The target is a putative transposase helix-turn-helix domain-containing protein from Betaproteobacteria, and the sequence used may be just one domain of it.

Target sequence: MRTLLRIRLNTTPEQKDRLLALQAAFARVCNTLAPIVRESRCWNRVALHHMTYRQLREQFPEIGSQMVCNAIYSVCRASRLVYQHPKSPFNLTRLGERPLPLLRFADSCPVYFDRHTLSLKAGQVSMYTLDGRMRFQLELRAEDEQAFHVQRLREIVLSRQLDGGFELAFWFAEADDRTAAAPPHGADEIPAYLMVEETA

The site comprises a helical stretch carrying Ile36, Glu39 and Ser40, a loop from Arg41 to Asn44, and a following helical stretch carrying Ala47, His50, Met51, Arg54 and Gln55. Helical Arg80 and Gln84 and the loop residue Glu97 also lie at the site. The binder is a nanobody, numbered sequentially along its chain rather than by an antibody scheme.

Starting binder: EVQLVESGGGLVQPGGSLRLSCAASGFTLSRYAMSWVRQAPGKGLEWVSYIIARLNIINYADSVKGRFTISRDNSKNTLYLQMNSLRAEDTASYYCARFSGADPDKFVWGQGTLVTVSS

Predicted complex (target, then binder):
């Protein structure tokens, strides 16, 4: 059984620039959504999609439809962590009816993918970017490749590392796991790519 | 106590109009995403309209766009659904909902009001 698979991407300079552009574009969508979450007090993925998807498609025509959906997912995930996690200093129980603080996503924020925006076949990753699909040949161990066939893929995350390189993280659950929650990405701390702006 | 109470349902002929009201108490309606949701007999829930008052964001399901109008009166803490050009397929129980957080079981629902469109 595999819980997490991390794969460093071997990028050319051009590929790195394209991934940086994707990351920045993704952050812009998240930062458009964040004030909507703040003012609606809603971070239910389905509801937020119905309230915002058409506007986001109009405002960001350069970004593919599934990537907009993935940005909605990202903002809902971040909102749950900041507003609902028991250890968050910005938890709703501490705020009551006071205005929610505004979330801001740095250009270094992770980019979420799904099976429509990233596929793996015969060790080759094909992933969405703003300028068309980007492909990487991976050297997977047999057991890691098997996880993609027999386990449920919960989450796919592209992250920029401290050295400036990119990593894909694949989060798995067992095929029969009927209640896979969003995987924890580390400690209960608010990640560095999120800034929380309190209102006075 | 947080509460939503719908009213204004009834029997109406095809092509007619009806205005539903949703009176909110225990919270300020304009600080939340609000919605009208309907359930036809023997069918599942269908989201009809969403409003985020402070951002002036309003959206409708394609099935009602151009015929229904969501609105609010902040002084009465009340949400409205104006339904025009009603059709038989609009027959349903109509519910007002307040969205909060991530989980639907934390949403606040009214009791519903029945709209019947029949000749």
């Amino acid at each position: 059984m595999r819980t997490l698979l991390r794969i460093r991407l071997n990028t050319t300079p051009e590929q790195k620039d394209r991934l940086l552009a994707l990351q920045a574009a993704f952050a812009r969508v998240c930062n458009t959504l964040a004030p909507i979450v703040r003012e609606s007090r809603c971070w239910n993925r389905v509801a937020l999609h119905h309230m915002t998807y058409r506007q986001l498609r109009e405002q960001f025509p350069e970004i593919g439809s599934q990537m907009v959906c993935n940005a909605i997912y990202s903002v809902c995930r971040a909102s749950r962590l900041v507003y609902q996690h028991p250890k968050s200093p910005f938890n709703l129980t501490r705020l009551g009816e006071r205005p929610l603080p505004l979330l801001r996503f740095a250009d270094s924020c992770p980019v979420y993918f799904d099976r429509h925006t990233l596929s793996l076949k015969a060790g080759q990753v094909s992933m969405y970017t703003l300028d068309g699909r980007m492909r990487f040949q991976l050297e997977l161990r047999a057991e890691d490749e098997q996880a993609f066939h027999v386990q449920r893929l919960r989450e796919i995350v592209l992250s920029r590392q401290l050295d400036g390189g990119f990593e894909l993280a694949f989060w798995f659950a067992e095929a029969d796991d009927r209640t896979a929650a969003a995987p924890p990405h580390g400690a209960d701390e608010i990640p560095a790519y999120l800034m929380v702006e309190e209102t006075a | 106590e947080v509460q939503l109470v719908e009213s204004g349902g009834g029997l109406v002929q095809p092509g007619g109009s009806l205005r539903l009201s949703c009176a909110a108490s225990g919270f300020t309606l304009s600080r939340y995403a609000m919605s009208w949701v309907r359930q036809a007999p023997g069918k599942g829930l269908e989201w009809v309209s969403y409003i985020i008052a402070r951002l002036n964001i309003i959206n409708y399901a394609d099935s009602v766009k151009g015929r229904f109008t969501i609105s609010r009166d902040n002084s009465k803490n009340t949400l409205y659904l104006q339904m025009n050009s009603l059709r038989a397929e609009d027959t349903a129980s109509y519910y007002c909902a307040r969205f909060s957080g991530a989980d639907p079981d934390k949403f606040v629902w009214g009791q519903g009001t029945l709209v019947t469109v029949s000749s």

All structures and effects on binding here are a model's predictions, plausible but never measured. Each variant is made from the incumbent, the best design so far, and compared with it. Edited positions always belong to the binder.

The variant carrying Ser100Lys and Gly101Ala, both in CDR3, is predicted to underperform the starting incumbent by a wide margin. Ser100 only grazes target Arg41, and lysine grazes both Arg41 and Leu92. Ala101 keeps glycine's backbone hydrogen bonds to target Arg41, Trp43 and Asn44 and adds packing on Trp43, while binder Tyr50 loses target Ala47. A positive charge beside Arg41 may be unwelcome, but the edits are not separated here. Both are dropped.

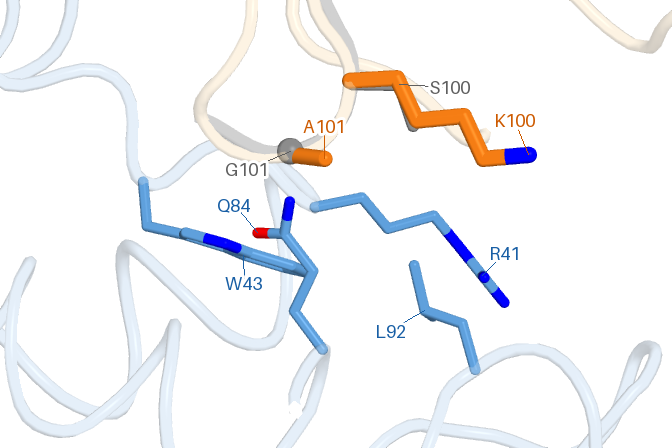
Ser100Lys and Gly101Ala near target Arg41, Trp43, Gln84 and Leu92, with old side chains gray, new ones orange and target residues blue. These views use one predicted model apiece and draw its polar contacts as dashes; the text counts only contacts that most of the models share.

Against the incumbent, Ala102Gly with Lys106Glu, both in CDR3, is predicted to win on binding. Gly102 gives up alanine's packing on target Trp43, keeps the backbone hydrogen bond to Asn44 and adds one to Arg80. Lys106 has no steady contact, whereas glutamate hydrogen-bonds to target Gln84. An acid plausibly suits this region, with target Arg80 nearby, though either edit could supply the gain. Both are carried forward.

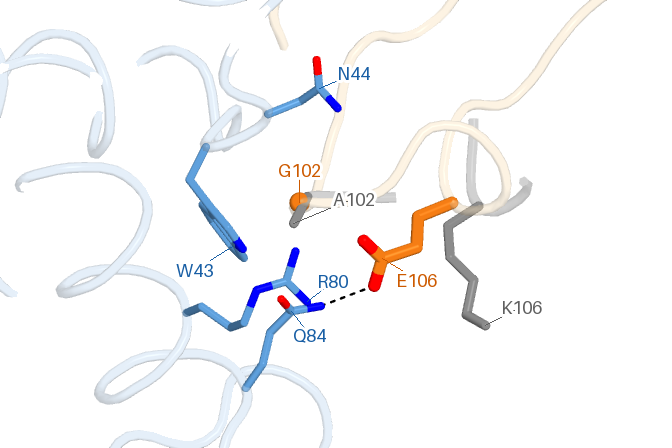
Ala102Gly and Lys106Glu with target Trp43, Asn44, Arg80 and Gln84.

If Phe99Leu and Gly102Ala are made in CDR3, binding is expected to be better. Phe99 lies against target Ala47 and Met51, while the smaller leucine rests on Cys42. Ala102 retains the backbone bond to target Asn44 but not the one to Arg80, and binder Tyr50 regains Ala47. Leucine may fit this nonpolar patch more easily than a ring. This becomes the incumbent, and with alanine restored it differs from the start only by Phe99Leu and Lys106Glu.

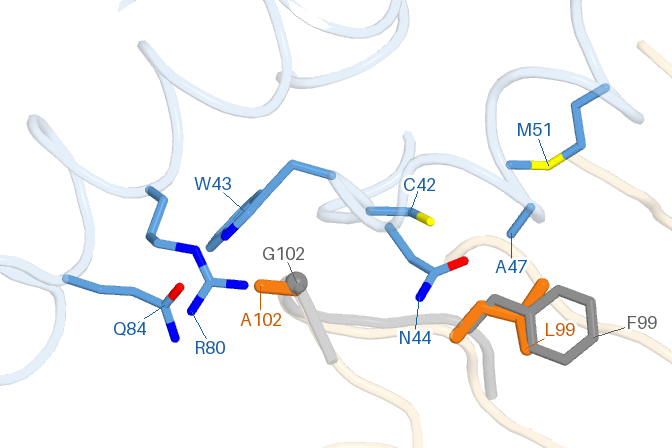
Phe99Leu and Gly102Ala with target Cys42, Trp43, Asn44, Ala47, Met51 and Arg80.

Asn59Ser in CDR2 with Phe107Leu in CDR3 likely disfavors complex formation in the model. Position 59 trades a hydrogen bond to the backbone of target Met51 for one to the backbone of His50. Phe107 packs against target Asn44, but leucine makes no steady contact. Losing the ring's broad face is a plausible cost, which small packing gains elsewhere apparently do not cover. The incumbent stays.

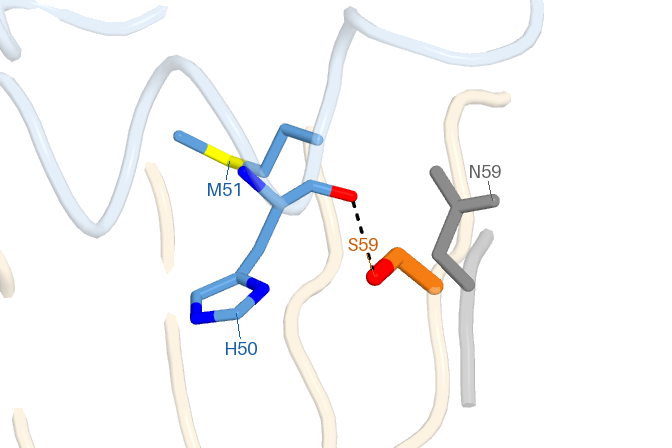
Asn59Ser with target His50 and Met51.

Applied to the incumbent, Leu55Glu in CDR2 with Ala102Ser in CDR3 is predicted to be strongly detrimental to binding. Leu55 covers target Ile36 and Glu39, whereas glutamate only brushes Glu39. Ser102 keeps the backbone bond to target Asn44 and adds a hydrogen bond to Arg80. Exchanging nonpolar packing for an acid beside another acid is the more obvious liability, although serine may contribute. Neither edit is kept.

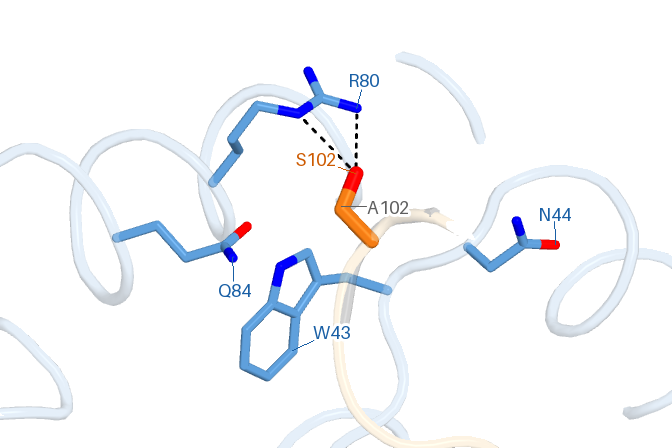
Ala102Ser with target Trp43, Asn44, Arg80 and Gln84.

The variant with Thr28Ser in CDR1 and Ile57Leu in CDR2 is predicted to roughly match the incumbent in binding. Neither side chain at 28 touches the target steadily. Ile57 sits loosely by target Ile36, Met51 and Gln55, and leucine settles onto Met51. That closer contact brings no evident benefit, so the incumbent is retained.

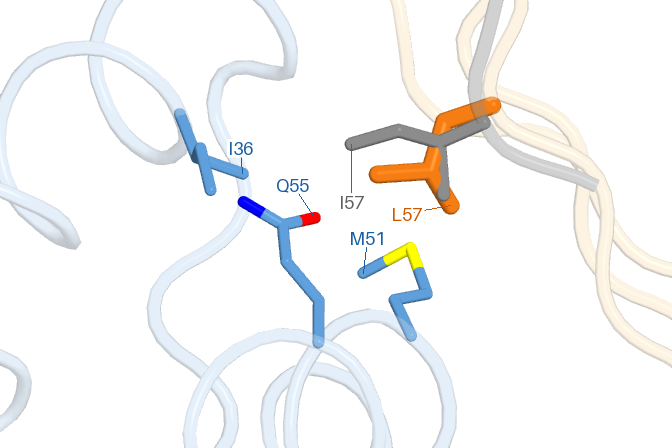
Ile57Leu with target Ile36, Met51 and Gln55.

Against the incumbent, Leu29Ile in CDR1 with Ile57Leu likely ties on computed binding. Position 29 stays out of steady contact, and Leu57 again reaches target Met51. A salt bridge also appears between binder framework Asp62 and target Arg54, perhaps too exposed to water to be worth much. The edits are not adopted.

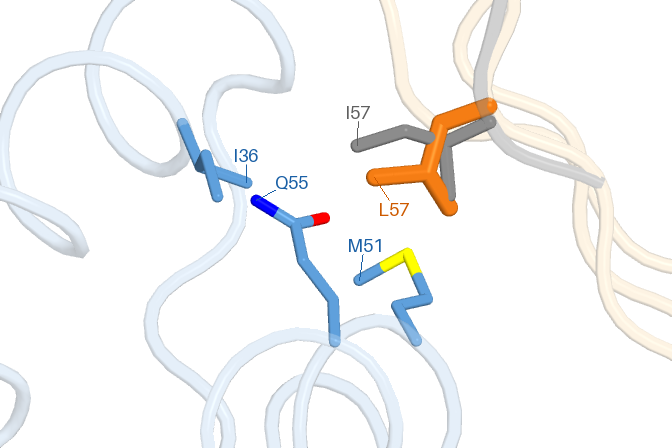
Ile57Leu beside target Ile36, Met51 and Gln55.

If Leu99Phe and Ala102Leu are made in CDR3, binding is expected to be far poorer. In the incumbent, Leu99 rests on target Cys42 and the backbone of Ala102 bonds to Asn44. The variant cannot be placed confidently, so its contacts are unknown. Enlarging both side chains may crowd CDR3 where it runs close along the target loop. The incumbent stands.

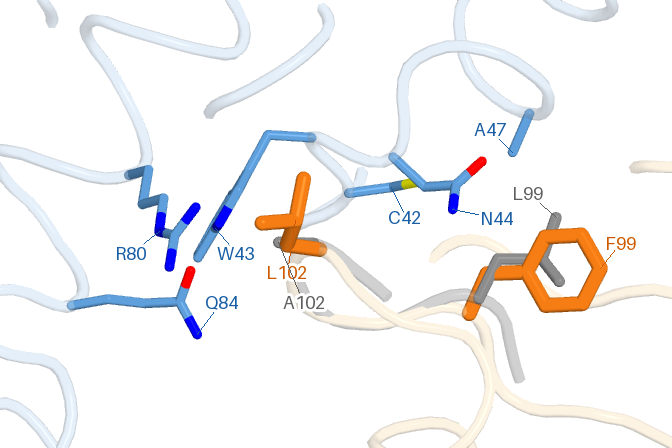
Leu99Phe and Ala102Leu with target Cys42, Trp43, Asn44, Ala47 and Arg80.

Ala53Ile with Ile57Leu, both in CDR2, likely leaves the modelled complex about as favorable as before. Position 53 has no steady target contact even with the larger side chain, and Leu57 once more lies against target Met51. Nonpolar bulk presumably earns little where it does not meet the target. Neither edit is carried forward.

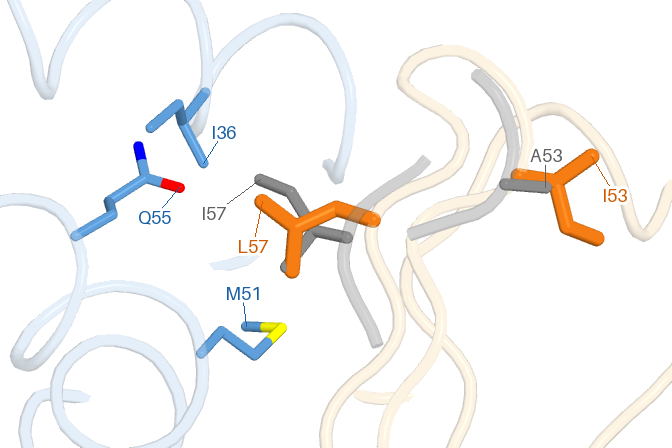
Ala53Ile and Ile57Leu with target Ile36, Met51 and Gln55.

Applied to the incumbent, Tyr50Ser with Ile52Pro, both in CDR2, is predicted to be highly detrimental to binding. Tyr50 spans target Ala47, His50 and Met51, and Ile52 sits on Ser40 and Met51. No reliable binding arrangement emerges for the variant. Both edits reduce the cover over Met51, and proline also removes a backbone NH and may distort CDR2. The pair is discarded.

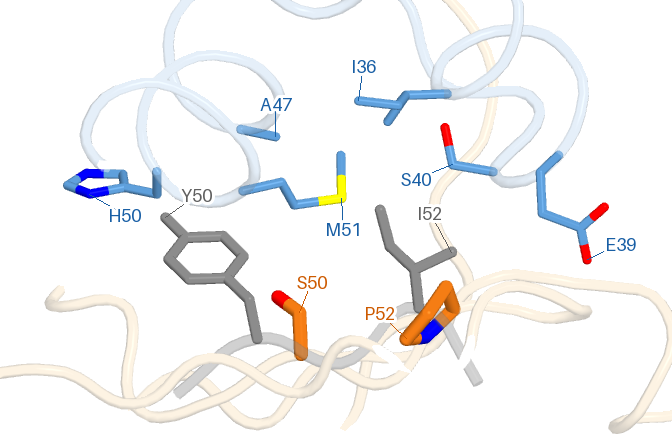
Tyr50Ser and Ile52Pro with target Ile36, Glu39, Ser40, Ala47, His50 and Met51.

The variant carrying Asn59Asp in CDR2 and Asp103Glu in CDR3 is predicted to bind about as well as the incumbent. Asp59 exchanges the hydrogen bond to the backbone of target Met51 for a salt bridge with target Arg54. Glu103 preserves the salt bridge to target Arg80 and also packs against it. Binder Arg31 and Tyr32 pick up target Glu97, while Tyr50 loses Ala47. The new polar contacts may merely offset those lost and the cost of shedding water. The incumbent stays.

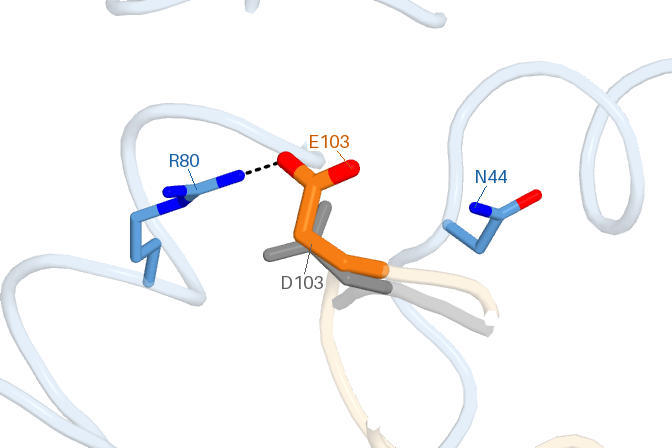
Asp103Glu with target Asn44 and Arg80.

Against the incumbent, Ile52Met in CDR2 with Leu99Asp in CDR3 is predicted to lose heavily on binding. The original residues pack on target Ser40 and Met51 and on Cys42, respectively, and the variant has no trustworthy placement. Aspartate would put a charge on a nonpolar patch, and flexible methionine may fit less snugly than branched isoleucine. Either could be responsible, and both are dropped.

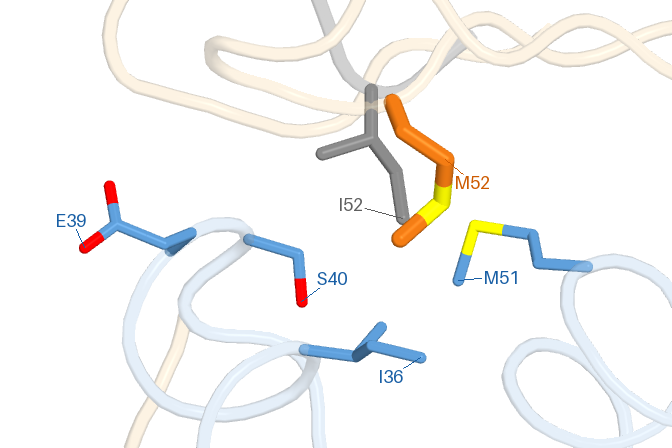
Ile52Met with target Ile36, Glu39, Ser40 and Met51, the variant laid onto the earlier design's pose.

If Tyr50Ser in CDR2 and Gly101Ala in CDR3 are made, binding is expected to be comparable. Ser50 keeps only target Met51 of tyrosine's partners, but binder Trp47 now meets target His50 and binder Asn59 packs on Met51, possibly compensating. Ala101 holds the backbone bonds to the target loop and adds packing on Trp43. Tolerance of this pair points toward Ile52Pro and Ser100Lys as the main causes of the earlier losses, although the contexts differ. The incumbent is retained.

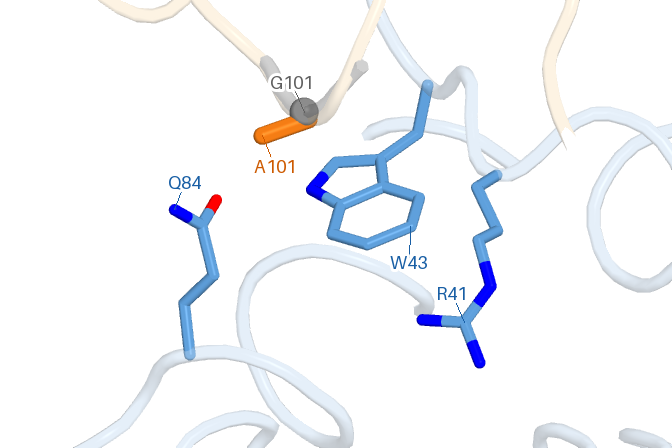
Gly101Ala with target Arg41, Trp43 and Gln84.

Leu99Tyr with Phe107Gln, both in CDR3, is predicted to strongly disfavor complex formation. Tyr99 keeps target Cys42 and extends to Ala47 and Met51, while Gln107 only skims target Asn44, on which phenylalanine packs. Wider contact at 99 does not rescue the pair. The polar-tipped ring may fit poorly, the loss of Phe107 may dominate, or both. Neither edit is kept.

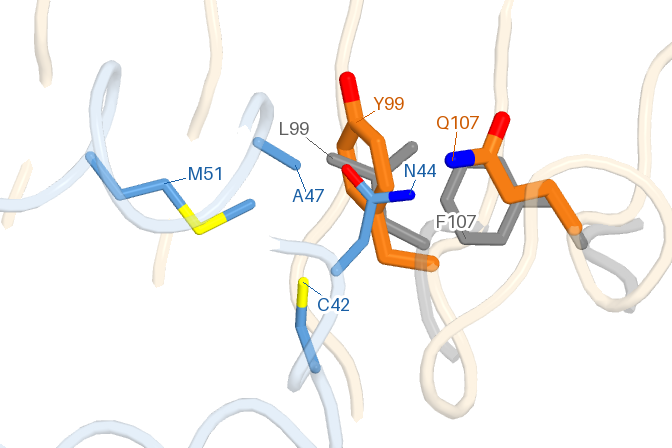
Leu99Tyr and Phe107Gln with target Cys42, Asn44, Ala47 and Met51.

Applied to the incumbent, Leu99Phe with Ala102Ser in CDR3 is predicted to be detrimental to binding. Phe99 touches target Ala47 as well as Cys42, while binder Tyr50 loses Ala47, suggesting that the rings compete for space. Ser102 again adds a hydrogen bond to target Arg80 without a net gain. The loss is milder than with Leu99Phe and Ala102Leu, which suggests that bulk at 102 is costly. The incumbent stands.

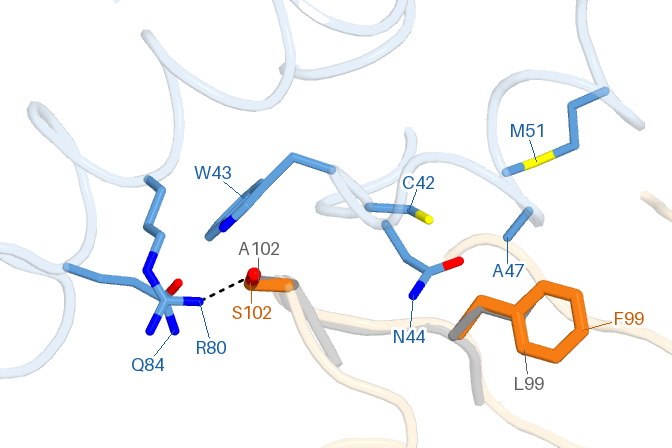
Leu99Phe and Ala102Ser with target Cys42, Trp43, Asn44, Ala47, Met51 and Arg80.

The variant with Arg31Gln in CDR1 and Ile52Lys in CDR2 is predicted to fall far short of the incumbent in binding. Arg31 only grazes target Glu39, Ser40 and Arg41, whereas Ile52 packs on Ser40 and Met51. The variant's position on the target is uncertain. Forcing a charged lysine into isoleucine's packed site seems the likelier cause. Both edits are dropped.

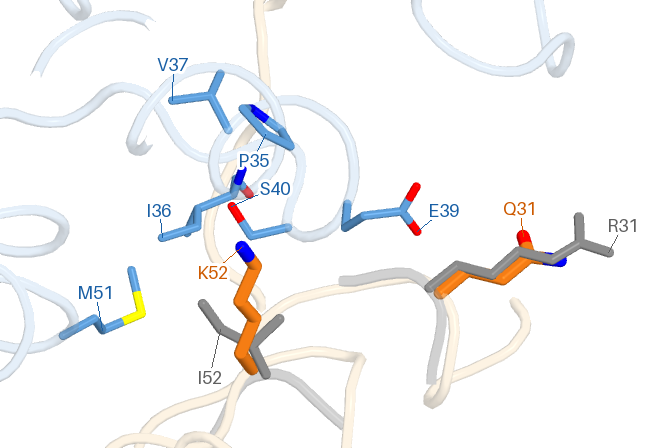
Arg31Gln and Ile52Lys with target Pro35, Ile36, Val37, Glu39, Ser40 and Met51, the variant laid onto the earlier design's pose.

Against the incumbent, Arg31Ser in CDR1 with Ile57Leu in CDR2 is expected to tie on binding. Serine, like arginine, only brushes target Glu39, Ser40 and Arg41, and Leu57 makes its usual contact with target Met51. The charge at 31 appears dispensable, which supports attributing the previous loss to Ile52Lys. The incumbent stays.

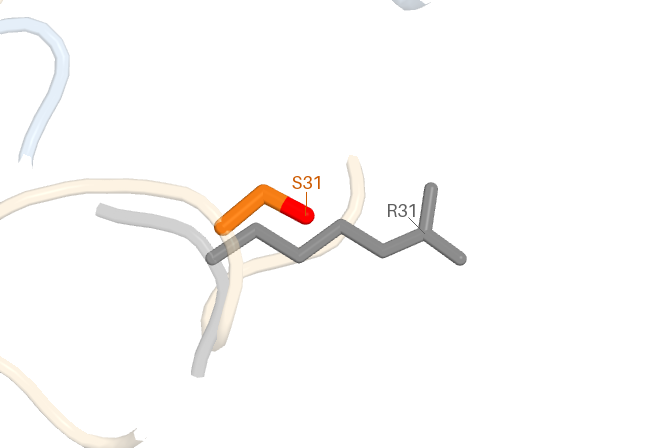
Arg31Ser, with no target residue close enough to be drawn.

If Arg31Thr in CDR1 and Ala53Val in CDR2 are made, binding is predicted to be comparable. Thr31 has the same glancing contact with target Glu39, Ser40 and Arg41, and Val53, like alanine, has no steady partner. Both positions seem peripheral enough to accept these changes, and neither edit is adopted.

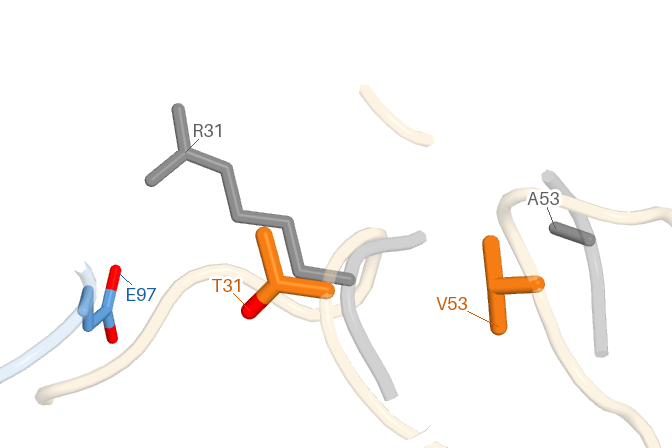
Arg31Thr and Ala53Val with target Glu97.

The best design overall is the starting nanobody with Phe99Leu and Lys106Glu. It is predicted to bind better than the start, with a confidently modelled interface.

Final binder: EVQLVESGGGLVQPGGSLRLSCAASGFTLSRYAMSWVRQAPGKGLEWVSYIIARLNIINYADSVKGRFTISRDNSKNTLYLQMNSLRAEDTASYYCARLSGADPDEFVWGQGTLVTVSS

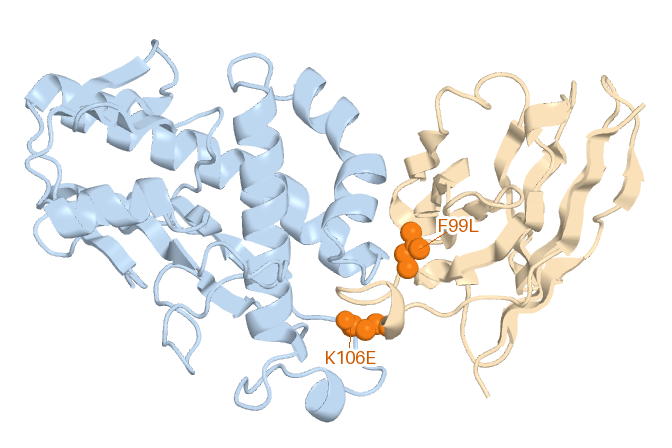
The whole final complex, with the target pale blue, the binder pale orange and side chains that differ from the start as orange spheres.

The predictions favor a binder that lays its backbone along the target, with Ala33 hydrogen-bonding to target Ser40, Gly101 to Arg41, Trp43 and Asn44, and position 102 to Asn44. Small side chains suit 101 and 102. Around these bonds, the target favors nonpolar packing from binder Ile52 on Ser40 and Met51, Leu55 on Ile36 and Glu39, Leu99 on Cys42, and Phe107 on Asn44. Acids suit the Arg80 and Gln84 side of the target, with aspartate or glutamate at binder 103 and glutamate at 106. Binder Arg54 also forms a salt bridge with target Glu39, though no variant tests it.

The predictions argue against charged residues at binder 52, 55 and 99, proline at 52, lysine at 100, aromatic rings at 99, serine or leucine at 102, and replacing Phe107. Because every variant pairs its edits, these are inferences from patterns. Binder positions 28, 29, 31, 53 and 57 accept modest changes without predicted gain, and Tyr50 can give way to serine, at least alongside Ala101. Extra contacts alone do not reliably improve predicted binding at this site.